Target, a tautomerase from Rhodanobacteraceae: MPIISVQMLSGRTPAQKSSFIKQVADIAVQTLEVPERAVTIVLTEISADDWGVGGRTMAEIRATSPEPTSA

Starting antibody Fv (H: heavy and L: light, each numbered sequentially; unprefixed residues are the target's): VH: QVQLQQPGAELVQPGTSVRLSCKASGYTFTTYWMHWVKQRPGQGLEWIGEILPKSGKANYNEKFKTKATLTVDKSSSTAYMQLSSLTSEDSAVYYCTRERRLSSSDDYWGQGTLVTVSA VL: DIQMTQSPASLSASVGETVTITCRASGNIGNKLAWYQQKQGKSPQLLVYNADNLADGVPSRFSGSESGTQYSLKINSLQPEDFGSYYCQHLGPDTITFGSGTKLELK

A model of the two together, with the target as the first chain:
């Protein structure tokens, strides 16, 4: 019974997450040869305030960037 | 459209084997598990097992592990179930049904094959 | 394996009555439960999936519900086409289990 855990920055729509879950489940069925009912997919959305890279939060990194952010 | 075609009936003798067919059309046969279900006359439904056509991998209800053998022919999009050592207990309608995805109300069943094991 | 205890085994009712059929799971199954209707001589047809979602085309007089390990199918205002057999189904990770069935007959 595979569990597929994905950690991602928040900001995806419910439709994007639903499509991702459906397509990843299809891949698991085909490549791991399990019924869909046996596949668990957990998406964990993480705030930019809780996502640290190189000692800085992603919110801090985005605040100093000249490029627009999706927040 | 999705269709699962089964022969209507099979008359067989005790102690022999029979191979039931389920021809699929209208979807990608290899990517959905195919299930088999038994129903004795006037009785309930029993899950026999499932097969993934891409690999031929099968999972069985323990009760049917020595009675039933599931196979597929990918080139004809046909699933098969062989029942061995037939007895009167095997007289039943046997359905094939495609794996239903849990987020969907899609529901596809064959019309069933009535197997009669003659005395 | 999870066992599904379905009750009643048979039920007589009149057109216009409201009936409830139950399945009790021997352990926690969450929403991994479906309800099927089977008319005599026909294949089973899905009524409810994920415990309480009506399948497409199923009349709103049907509803599914859950409380703990007990699952119910309610049919409000029975119609002549509702008589037949009803089965719950658990969609387990390894196995699939049907309830023993309920035969709903015209009184």
């Amino acid at each position: 019974m595979p569990i597929i855990s994905v950690q991602m920055l928040s900001g995806r729509t419910p439709a994007q997450k639903s499509s991702f879950i459906k397509q990843v489940a299809d891949i698991a069925v085909q490549t791991l040869e399990v019924p869909e009912r046996a596949v668990t997919i957990v998406l964990t959305e993480i705030s930019a305030d809780d996502w640290g890279v190189g000692g800085r939060t992603m919110a801090e990194i985005r605040a100093t960037s000249p490029e627009p952010t999706s927040a | 459209q999705v269709q699962l075609q089964q022969p209507g009936a099979e008359l067989v003798q005790p102690g022999t084997s029979v191979r039931l067919s389920c021809k699929a059309s209208g979807y990608t046969f290899t990517t959905y598990w195919m299930h088999w279900v038994k129903q004795r006359p006037g009785q309930g439904l029993e899950w026999i097992g499932e097969i993934l056509p891409k690999s031929g991998k099968a999972n069985y209800n323990e009760k049917f592990k020595t009675k039933a053998t599931l196979t597929v022919d990918k080139s004809s999009s046909t699933a098969y179930m062989q029942l061995s050592s037939l007895t009167s207990e095997d007289s039943a309608v046997y359905y094939c049904t495609r794996e239903r995805r849990l987020s969907s109300s899609d529901d596809y069943w064959g019309q069933g094959t009535l197997v009669t094991v003659s005395a | 394996d999870i066992q599904m205890t379905q009750s009643p085994a048979s039920l007589s009712a009149s057109v216009g009555e409201t009936v409830t059929i139950t399945c009790r799971a021997s352990g926690n199954i969450g929403n991994k439960l479906a309800w099927y209707q089977q008319k005599q001589g026909k294949s089973p047809q899905l009524l409810v999936y994920n415990a309480d979602n009506l399948a497409d085309g199923v009349p709103s007089r049907f509803s599914g519900s859950e409380s703990g390990t007990q699952y119910s199918l309610k049919i409000n205002s029975l119609q002549p086409e509702d008589f037949g057999s009803y089965y719950c189904q658990h969609l387990g990770p390894d196995t699939i289990t049907f309830g023993s069935g309920t035969k709903l007959e015209l009184k």

All structures and binding changes here are computed predictions, not measurements.

## Step 1: H:E50Q and L:L91F

Problem: H:Glu50 forms a salt bridge with the target's Arg37, which L:Leu91 only grazes. How does the H:E50Q, L:L91F variant compare in affinity with the starting design?

Solution: It is predicted to fall far short, and no reliable pose emerges. Neutralizing Arg37's partner is a likely cause, though the replacements are not tested separately. The start remains the incumbent.

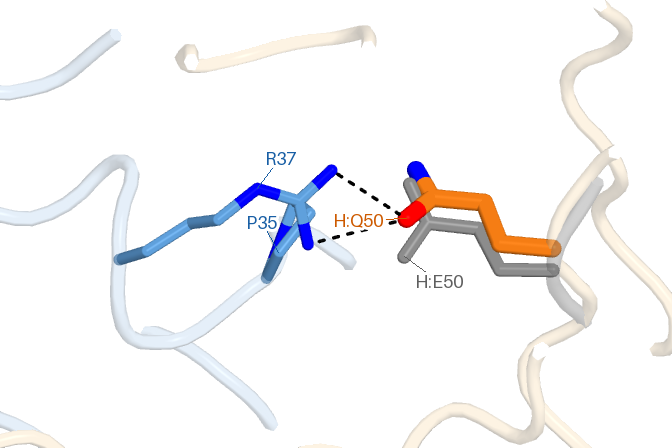
H:E50Q near Pro35 and Arg37, with the old side chain gray, the new orange and target residues blue. These views use one predicted model apiece and draw its polar contacts as dashes; only those that persist from model to model count as bonds in the text.

## Step 2: H:R101D

Problem: H:Arg101 makes a salt bridge with Asp26 and rests against Glu36. Is H:R101D harmful or helpful to the complex?

Solution: Harmful, the model predicts, and the pose is uncertain. These two acidic residues probably repel another carboxylate.

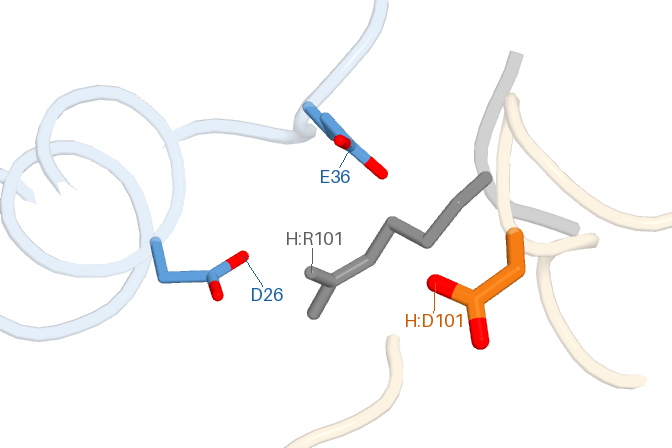
H:R101D beside Asp26 and Glu36.

## Step 3: H:R101Y and L:K32R

Problem: H:Arg101 meets Asp26 and Glu36, while L:Lys32 hardly reaches Arg37. After H:R101Y and L:K32R, does the binder attach better?

Solution: Yes, it is predicted to attach better, and becomes the incumbent. H:Tyr101 hydrogen-bonds to Asp26 and lies against Glu36, L:Arg32 hydrogen-bonds to Arg37's backbone, and H:Glu50 gains contact with Pro35. Tyrosine's ring, arginine's longer reach, or both may help.

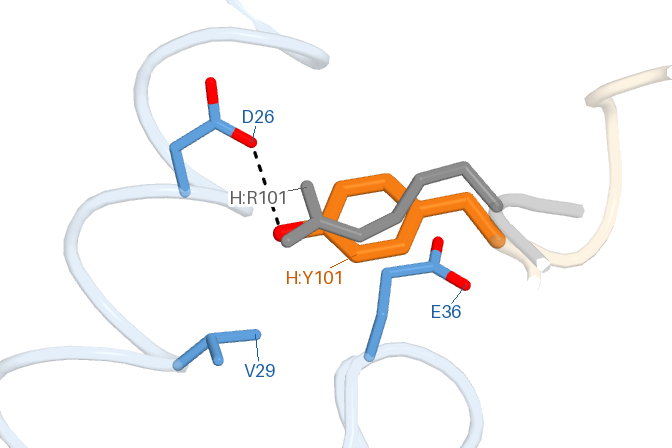
H:R101Y with Asp26, Val29 and Glu36.

## Step 4: H:K54R and L:D94E

Problem: H:Lys54 hydrogen-bonds to Gln30's backbone, and the backbone of L:Asp94 to Arg37. How would H:K54R with L:D94E change the interaction?

Solution: Little change is predicted, so the incumbent stays. H:Arg54 only brushes Gln30, while L:Glu94 keeps the bond, presumably because a backbone contact tolerates a similar side chain.

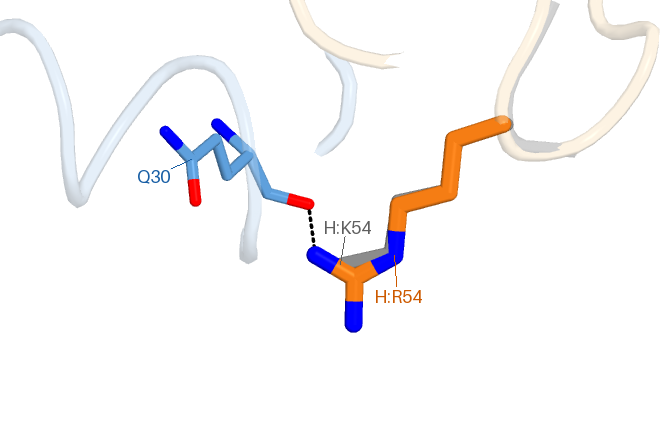
H:K54R beside Gln30.

## Step 5: L:R32Y and L:L91Y

Problem: L:Arg32 bonds to the backbone of Arg37, a residue L:Leu91 skims. Do L:R32Y and L:L91Y make the binder stickier?

Solution: No, less sticky in the model. Both tyrosines scarcely reach Arg37. H:Glu99 gains a salt bridge to it, but L:Asp94 loses its bond and H:Glu50 leaves Pro35. The lost hydrogen bonds may outweigh the gain.

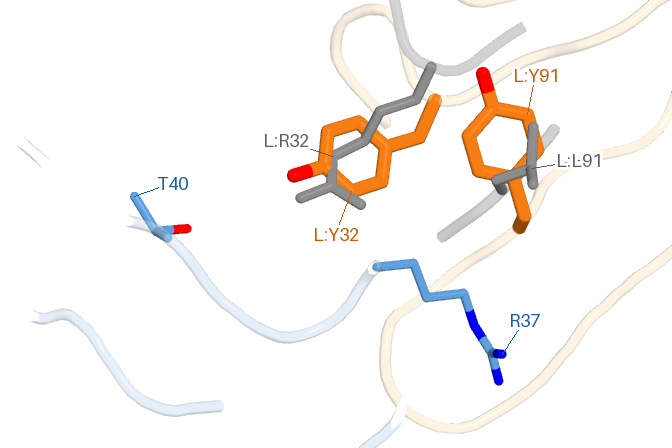
L:R32Y and L:L91Y near Arg37 and Thr40.

## Step 6: H:E50S and L:L91I

Problem: H:Glu50 touches Pro35 and pairs with Arg37, where L:Leu91 makes marginal contact. What is the net effect of H:E50S with L:L91I?

Solution: A large predicted loss in binding, with no dependable pose. As in step 1, the missing negative charge is the suspect, but L:Leu91 changes both times too.

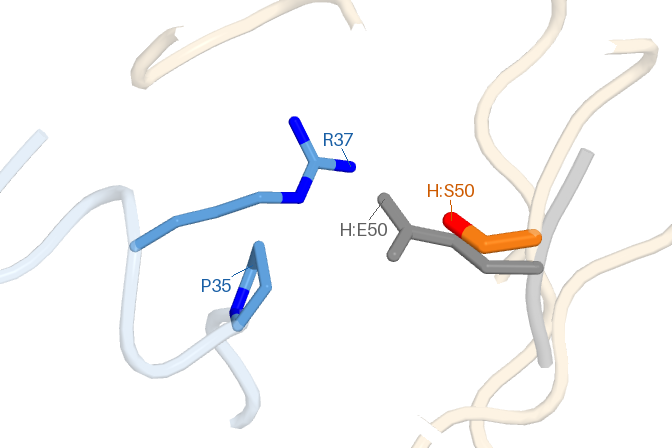
H:E50S near Pro35 and Arg37.

## Step 7: H:L102Y and L:P93M

Problem: H:Leu102 leans on Arg37 and bonds through its backbone to Glu36; L:Pro93 rests on Met1. How does the H:L102Y, L:P93M variant compare with the incumbent?

Solution: Its predicted affinity falls far short. No trustworthy pose shows why, though tyrosine might crowd Arg37, or losing proline might loosen the light-chain loop.

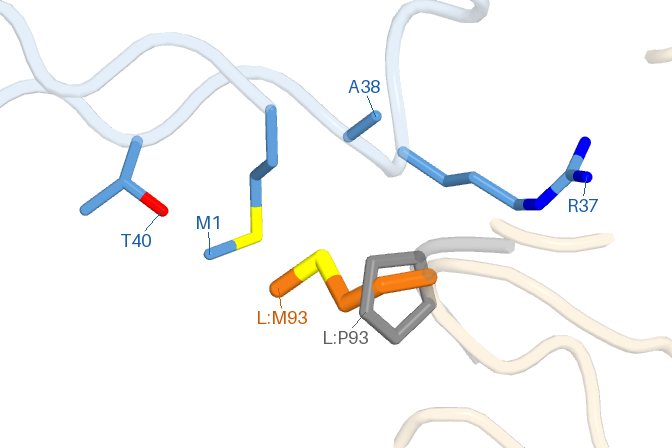
L:P93M with Met1, Arg37, Ala38 and Thr40.

## Step 8: H:L52F

Problem: H:Leu52, in CDR-H2, sits against Glu33. Is H:L52F harmful or helpful?

Solution: Helpful, by prediction, and it joins the incumbent. H:Phe52 keeps Glu33 and also reaches the helical residues Val29 and Gln30. The broader ring probably covers surface that leucine cannot.

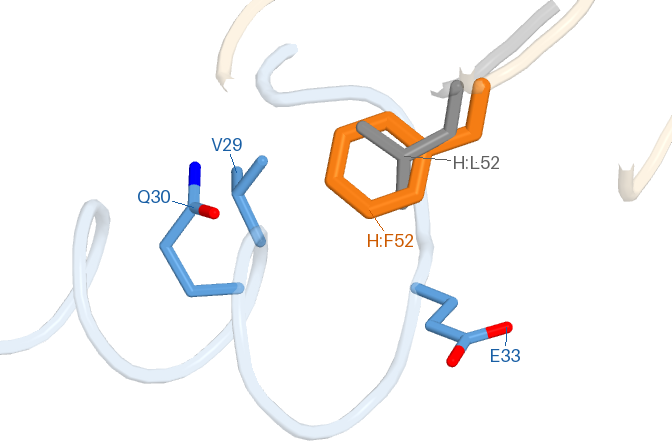
H:L52F with Val29, Gln30 and Glu33.

## Step 9: H:Y101E and L:I96A

Problem: H:Tyr101 engages Asp26 and Glu36, and L:Ile96 flanks Arg37. After H:Y101E and L:I96A, does the binder attach better?

Solution: No, it is predicted to attach far less well. Salt bridges form from H:Glu101 to Lys22 and H:Glu99 to Arg37, but L:Ala96 has no stable contact, H:Glu50 leaves Pro35, and H:Glu99 and L:Arg32 lose their bonds to the target backbone. An acid near Asp26 and less packing around Arg37 could both contribute.

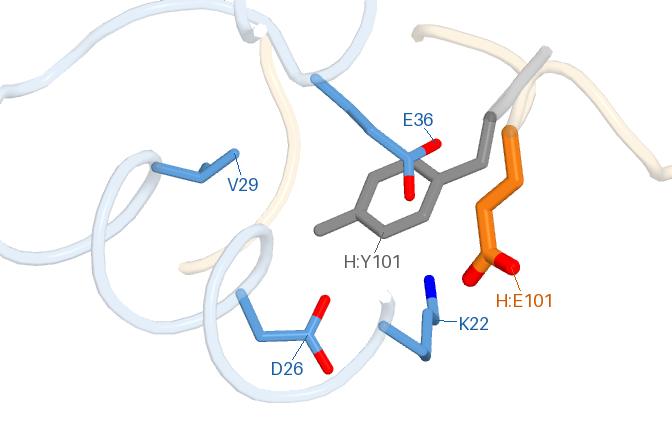
H:Y101E with Lys22, Asp26, Val29 and Glu36.

## Step 10: H:S55W

Problem: H:Ser55 hydrogen-bonds to Glu33. How would H:S55W change the interaction?

Solution: It is expected to weaken it. H:Trp55 and H:Lys57 now press against Glu33, but the serine's bond is gone, H:Phe52 loses Glu33 and H:Glu50 loses Pro35. The bulky indole seems to disrupt a spot suited to a small hydroxyl.

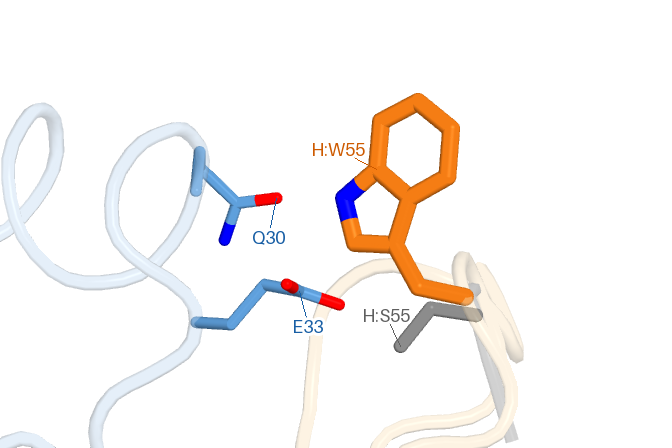
H:S55W beside Gln30 and Glu33.

## Step 11: H:K57P and H:N59H

Problem: H:Lys57 bonds to Glu33's backbone, and H:Asn59 just brushes Pro35. Do H:K57P and H:N59H make the binder stickier?

Solution: Yes, stickier in the model, and both are carried forward. H:Pro57 hardly meets Glu33, but H:His59 settles against Pro35. H:Lys54 bonds to Gln30's backbone and touches Glu33, and H:Ser55 adds a backbone bond to Glu33, while H:Glu50 leaves Pro35 and H:Phe52 leaves Gln30. Histidine's packing, a loop reshaped by proline, or both may explain the gain.

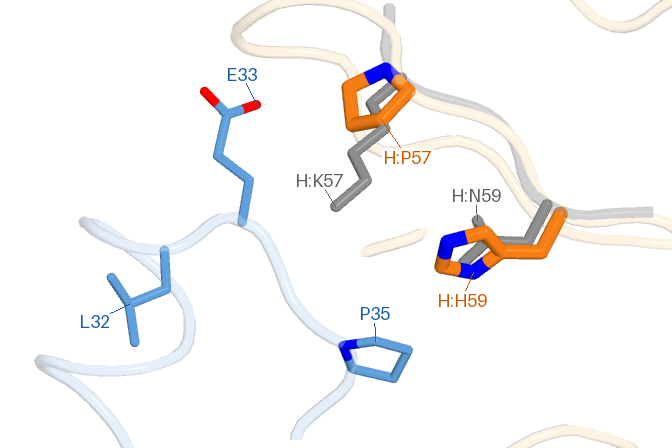
H:K57P and H:N59H with Leu32, Glu33 and Pro35.

## Step 12: H:F52H and H:Y101K

Problem: H:Phe52 covers Val29 and Glu33; H:Tyr101 meets Asp26 and Glu36. What is the net effect of H:F52H with H:Y101K?

Solution: A large computed loss. H:His52 touches and hydrogen-bonds to Glu33 but misses Val29, and H:Lys101 pairs with Asp26 while retaining Glu36. These polar contacts apparently cannot replace the packing of the larger rings.

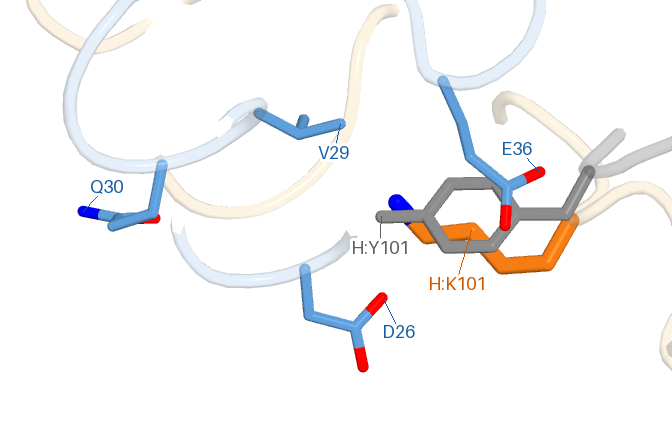
H:Y101K with Asp26, Val29, Gln30 and Glu36.

## Step 13: H:K54T and H:Y101R

Problem: H:Lys54 contacts Gln30's backbone and Glu33; H:Tyr101 contacts Asp26 and Glu36. How does the H:K54T, H:Y101R variant compare with the incumbent?

Solution: It falls short in predicted affinity. H:Thr54 bonds to Glu33 instead of Gln30, H:Arg101 restores the Asp26 salt bridge, H:Phe52 regains Gln30, and H:Ser55 loses its backbone bond. The cost may lie in the altered CDR-H2 bonds or the missing tyrosine ring.

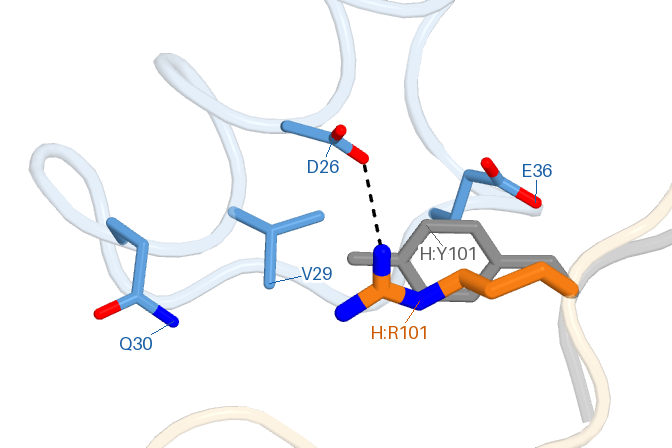
H:Y101R with Asp26, Val29, Gln30 and Glu36.

## Step 14: H:F52L and L:R32M

Problem: H:Phe52 lies on Val29 and Glu33, and L:Arg32 bonds to Arg37's backbone. Is H:F52L with L:R32M harmful or helpful?

Solution: Very harmful, the model predicts. H:Leu52 keeps only Glu33, and L:Met32, whose side chain cannot donate a hydrogen bond, merely grazes Arg37. H:Thr31 and H:Ser55 lose backbone bonds and H:Trp33 loses Glu33, suggesting the disturbance spreads.

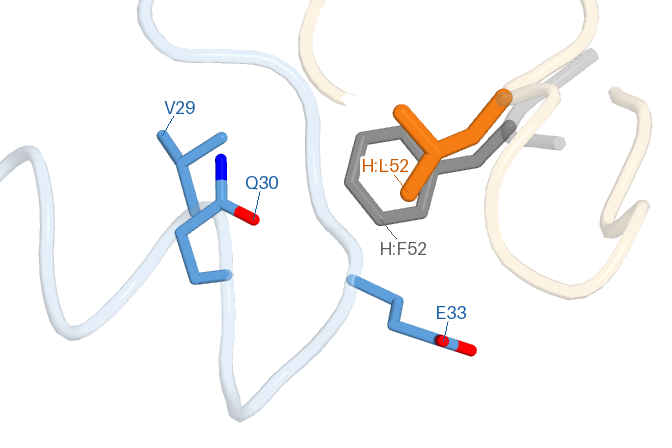
H:F52L with Val29, Gln30 and Glu33.

## Step 15: H:E99F and L:R32S

Problem: H:Glu99 and L:Arg32 bond to the backbones of Glu36 and Arg37, respectively. After H:E99F and L:R32S, does the binder attach better?

Solution: No, it is predicted to attach less well. Neither new residue keeps a lasting contact, and H:Leu102 slips off Arg37. Phenylalanine lacks a polar group, and serine is probably too short.

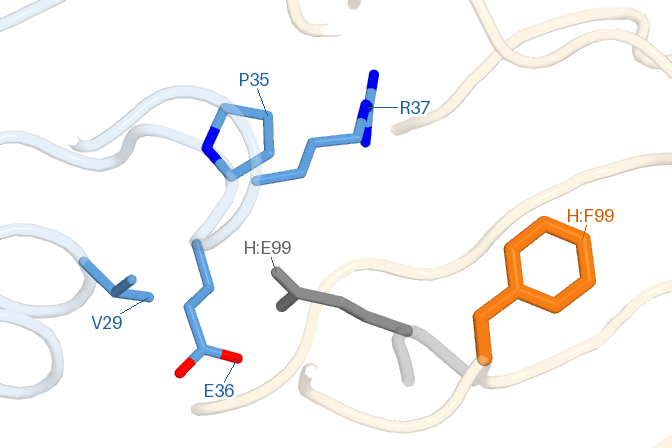
H:E99F with Val29, Pro35, Glu36 and Arg37.

## Step 16: H:F52E and L:I96P

Problem: H:Phe52 rests on Val29 and Glu33, and L:Ile96 on Arg37. How would H:F52E with L:I96P change the interaction?

Solution: It is expected to weaken it greatly, and no credible pose emerges. Glutamate may be repelled by Glu33, and proline may distort CDR-L3.

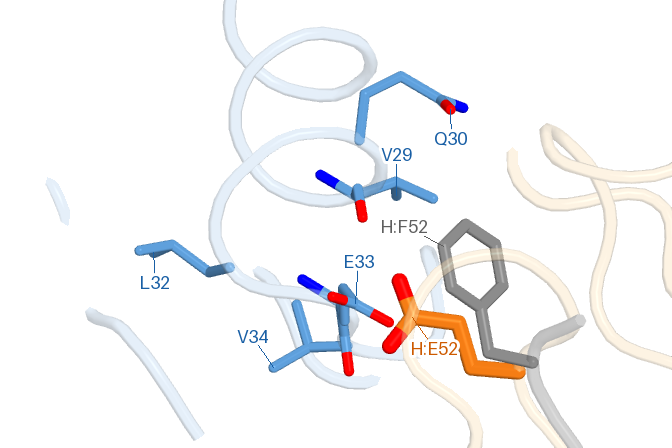
H:F52E laid onto the incumbent's pose, with Val29, Gln30, Leu32, Glu33 and Val34.

## What the predictions favor

The best design is that of step 11, carrying H:L52F, H:K57P, H:N59H, H:R101Y and L:K32R. It is predicted to bind far better than the start, with moderate confidence in its interface.

Final design: VH: QVQLQQPGAELVQPGTSVRLSCKASGYTFTTYWMHWVKQRPGQGLEWIGEIFPKSGPAHYNEKFKTKATLTVDKSSSTAYMQLSSLTSEDSAVYYCTRERYLSSSDDYWGQGTLVTVSA VL: DIQMTQSPASLSASVGETVTITCRASGNIGNRLAWYQQKQGKSPQLLVYNADNLADGVPSRFSGSESGTQYSLKINSLQPEDFGSYYCQHLGPDTITFGSGTKLELK

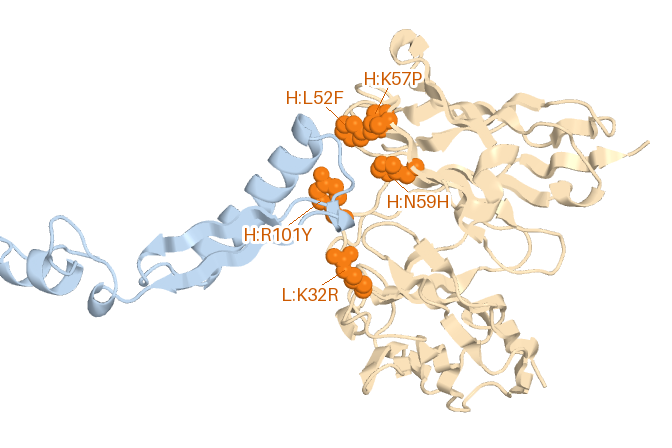
The final complex, target pale blue and binder pale orange, with side chains that differ from the start as orange spheres.

The predictions favor surrounding Arg37 with an acid at H:50, aliphatic side chains at H:102 and L:96, a long hydrogen-bond donor at L:32, and backbone bonds from L:Gly92 and L:Asp94. Nearby, H:Glu99 holds Glu36's backbone and L:Pro93 meets Met1.

From Val29 to Pro35, they favor rings: H:Trp33, H:His59 (introduced with H:Pro57) and H:Phe52, the only gain shown by a lone replacement. H:Thr31, H:Lys54 and a small H:Ser55 supply hydrogen bonds around them. Facing Asp26, designs with tyrosine at H:101 fare better than those with charged residues, although other replacements accompany each comparison.

They disfavor an acid at H:101 and bulk at H:55. Paired replacements also argue against neutralizing H:Glu50, putting smaller or polar residues at H:52, and disturbing the side chains around Arg37. A new salt bridge does not ensure a predicted gain when packing or backbone bonds are lost along with it.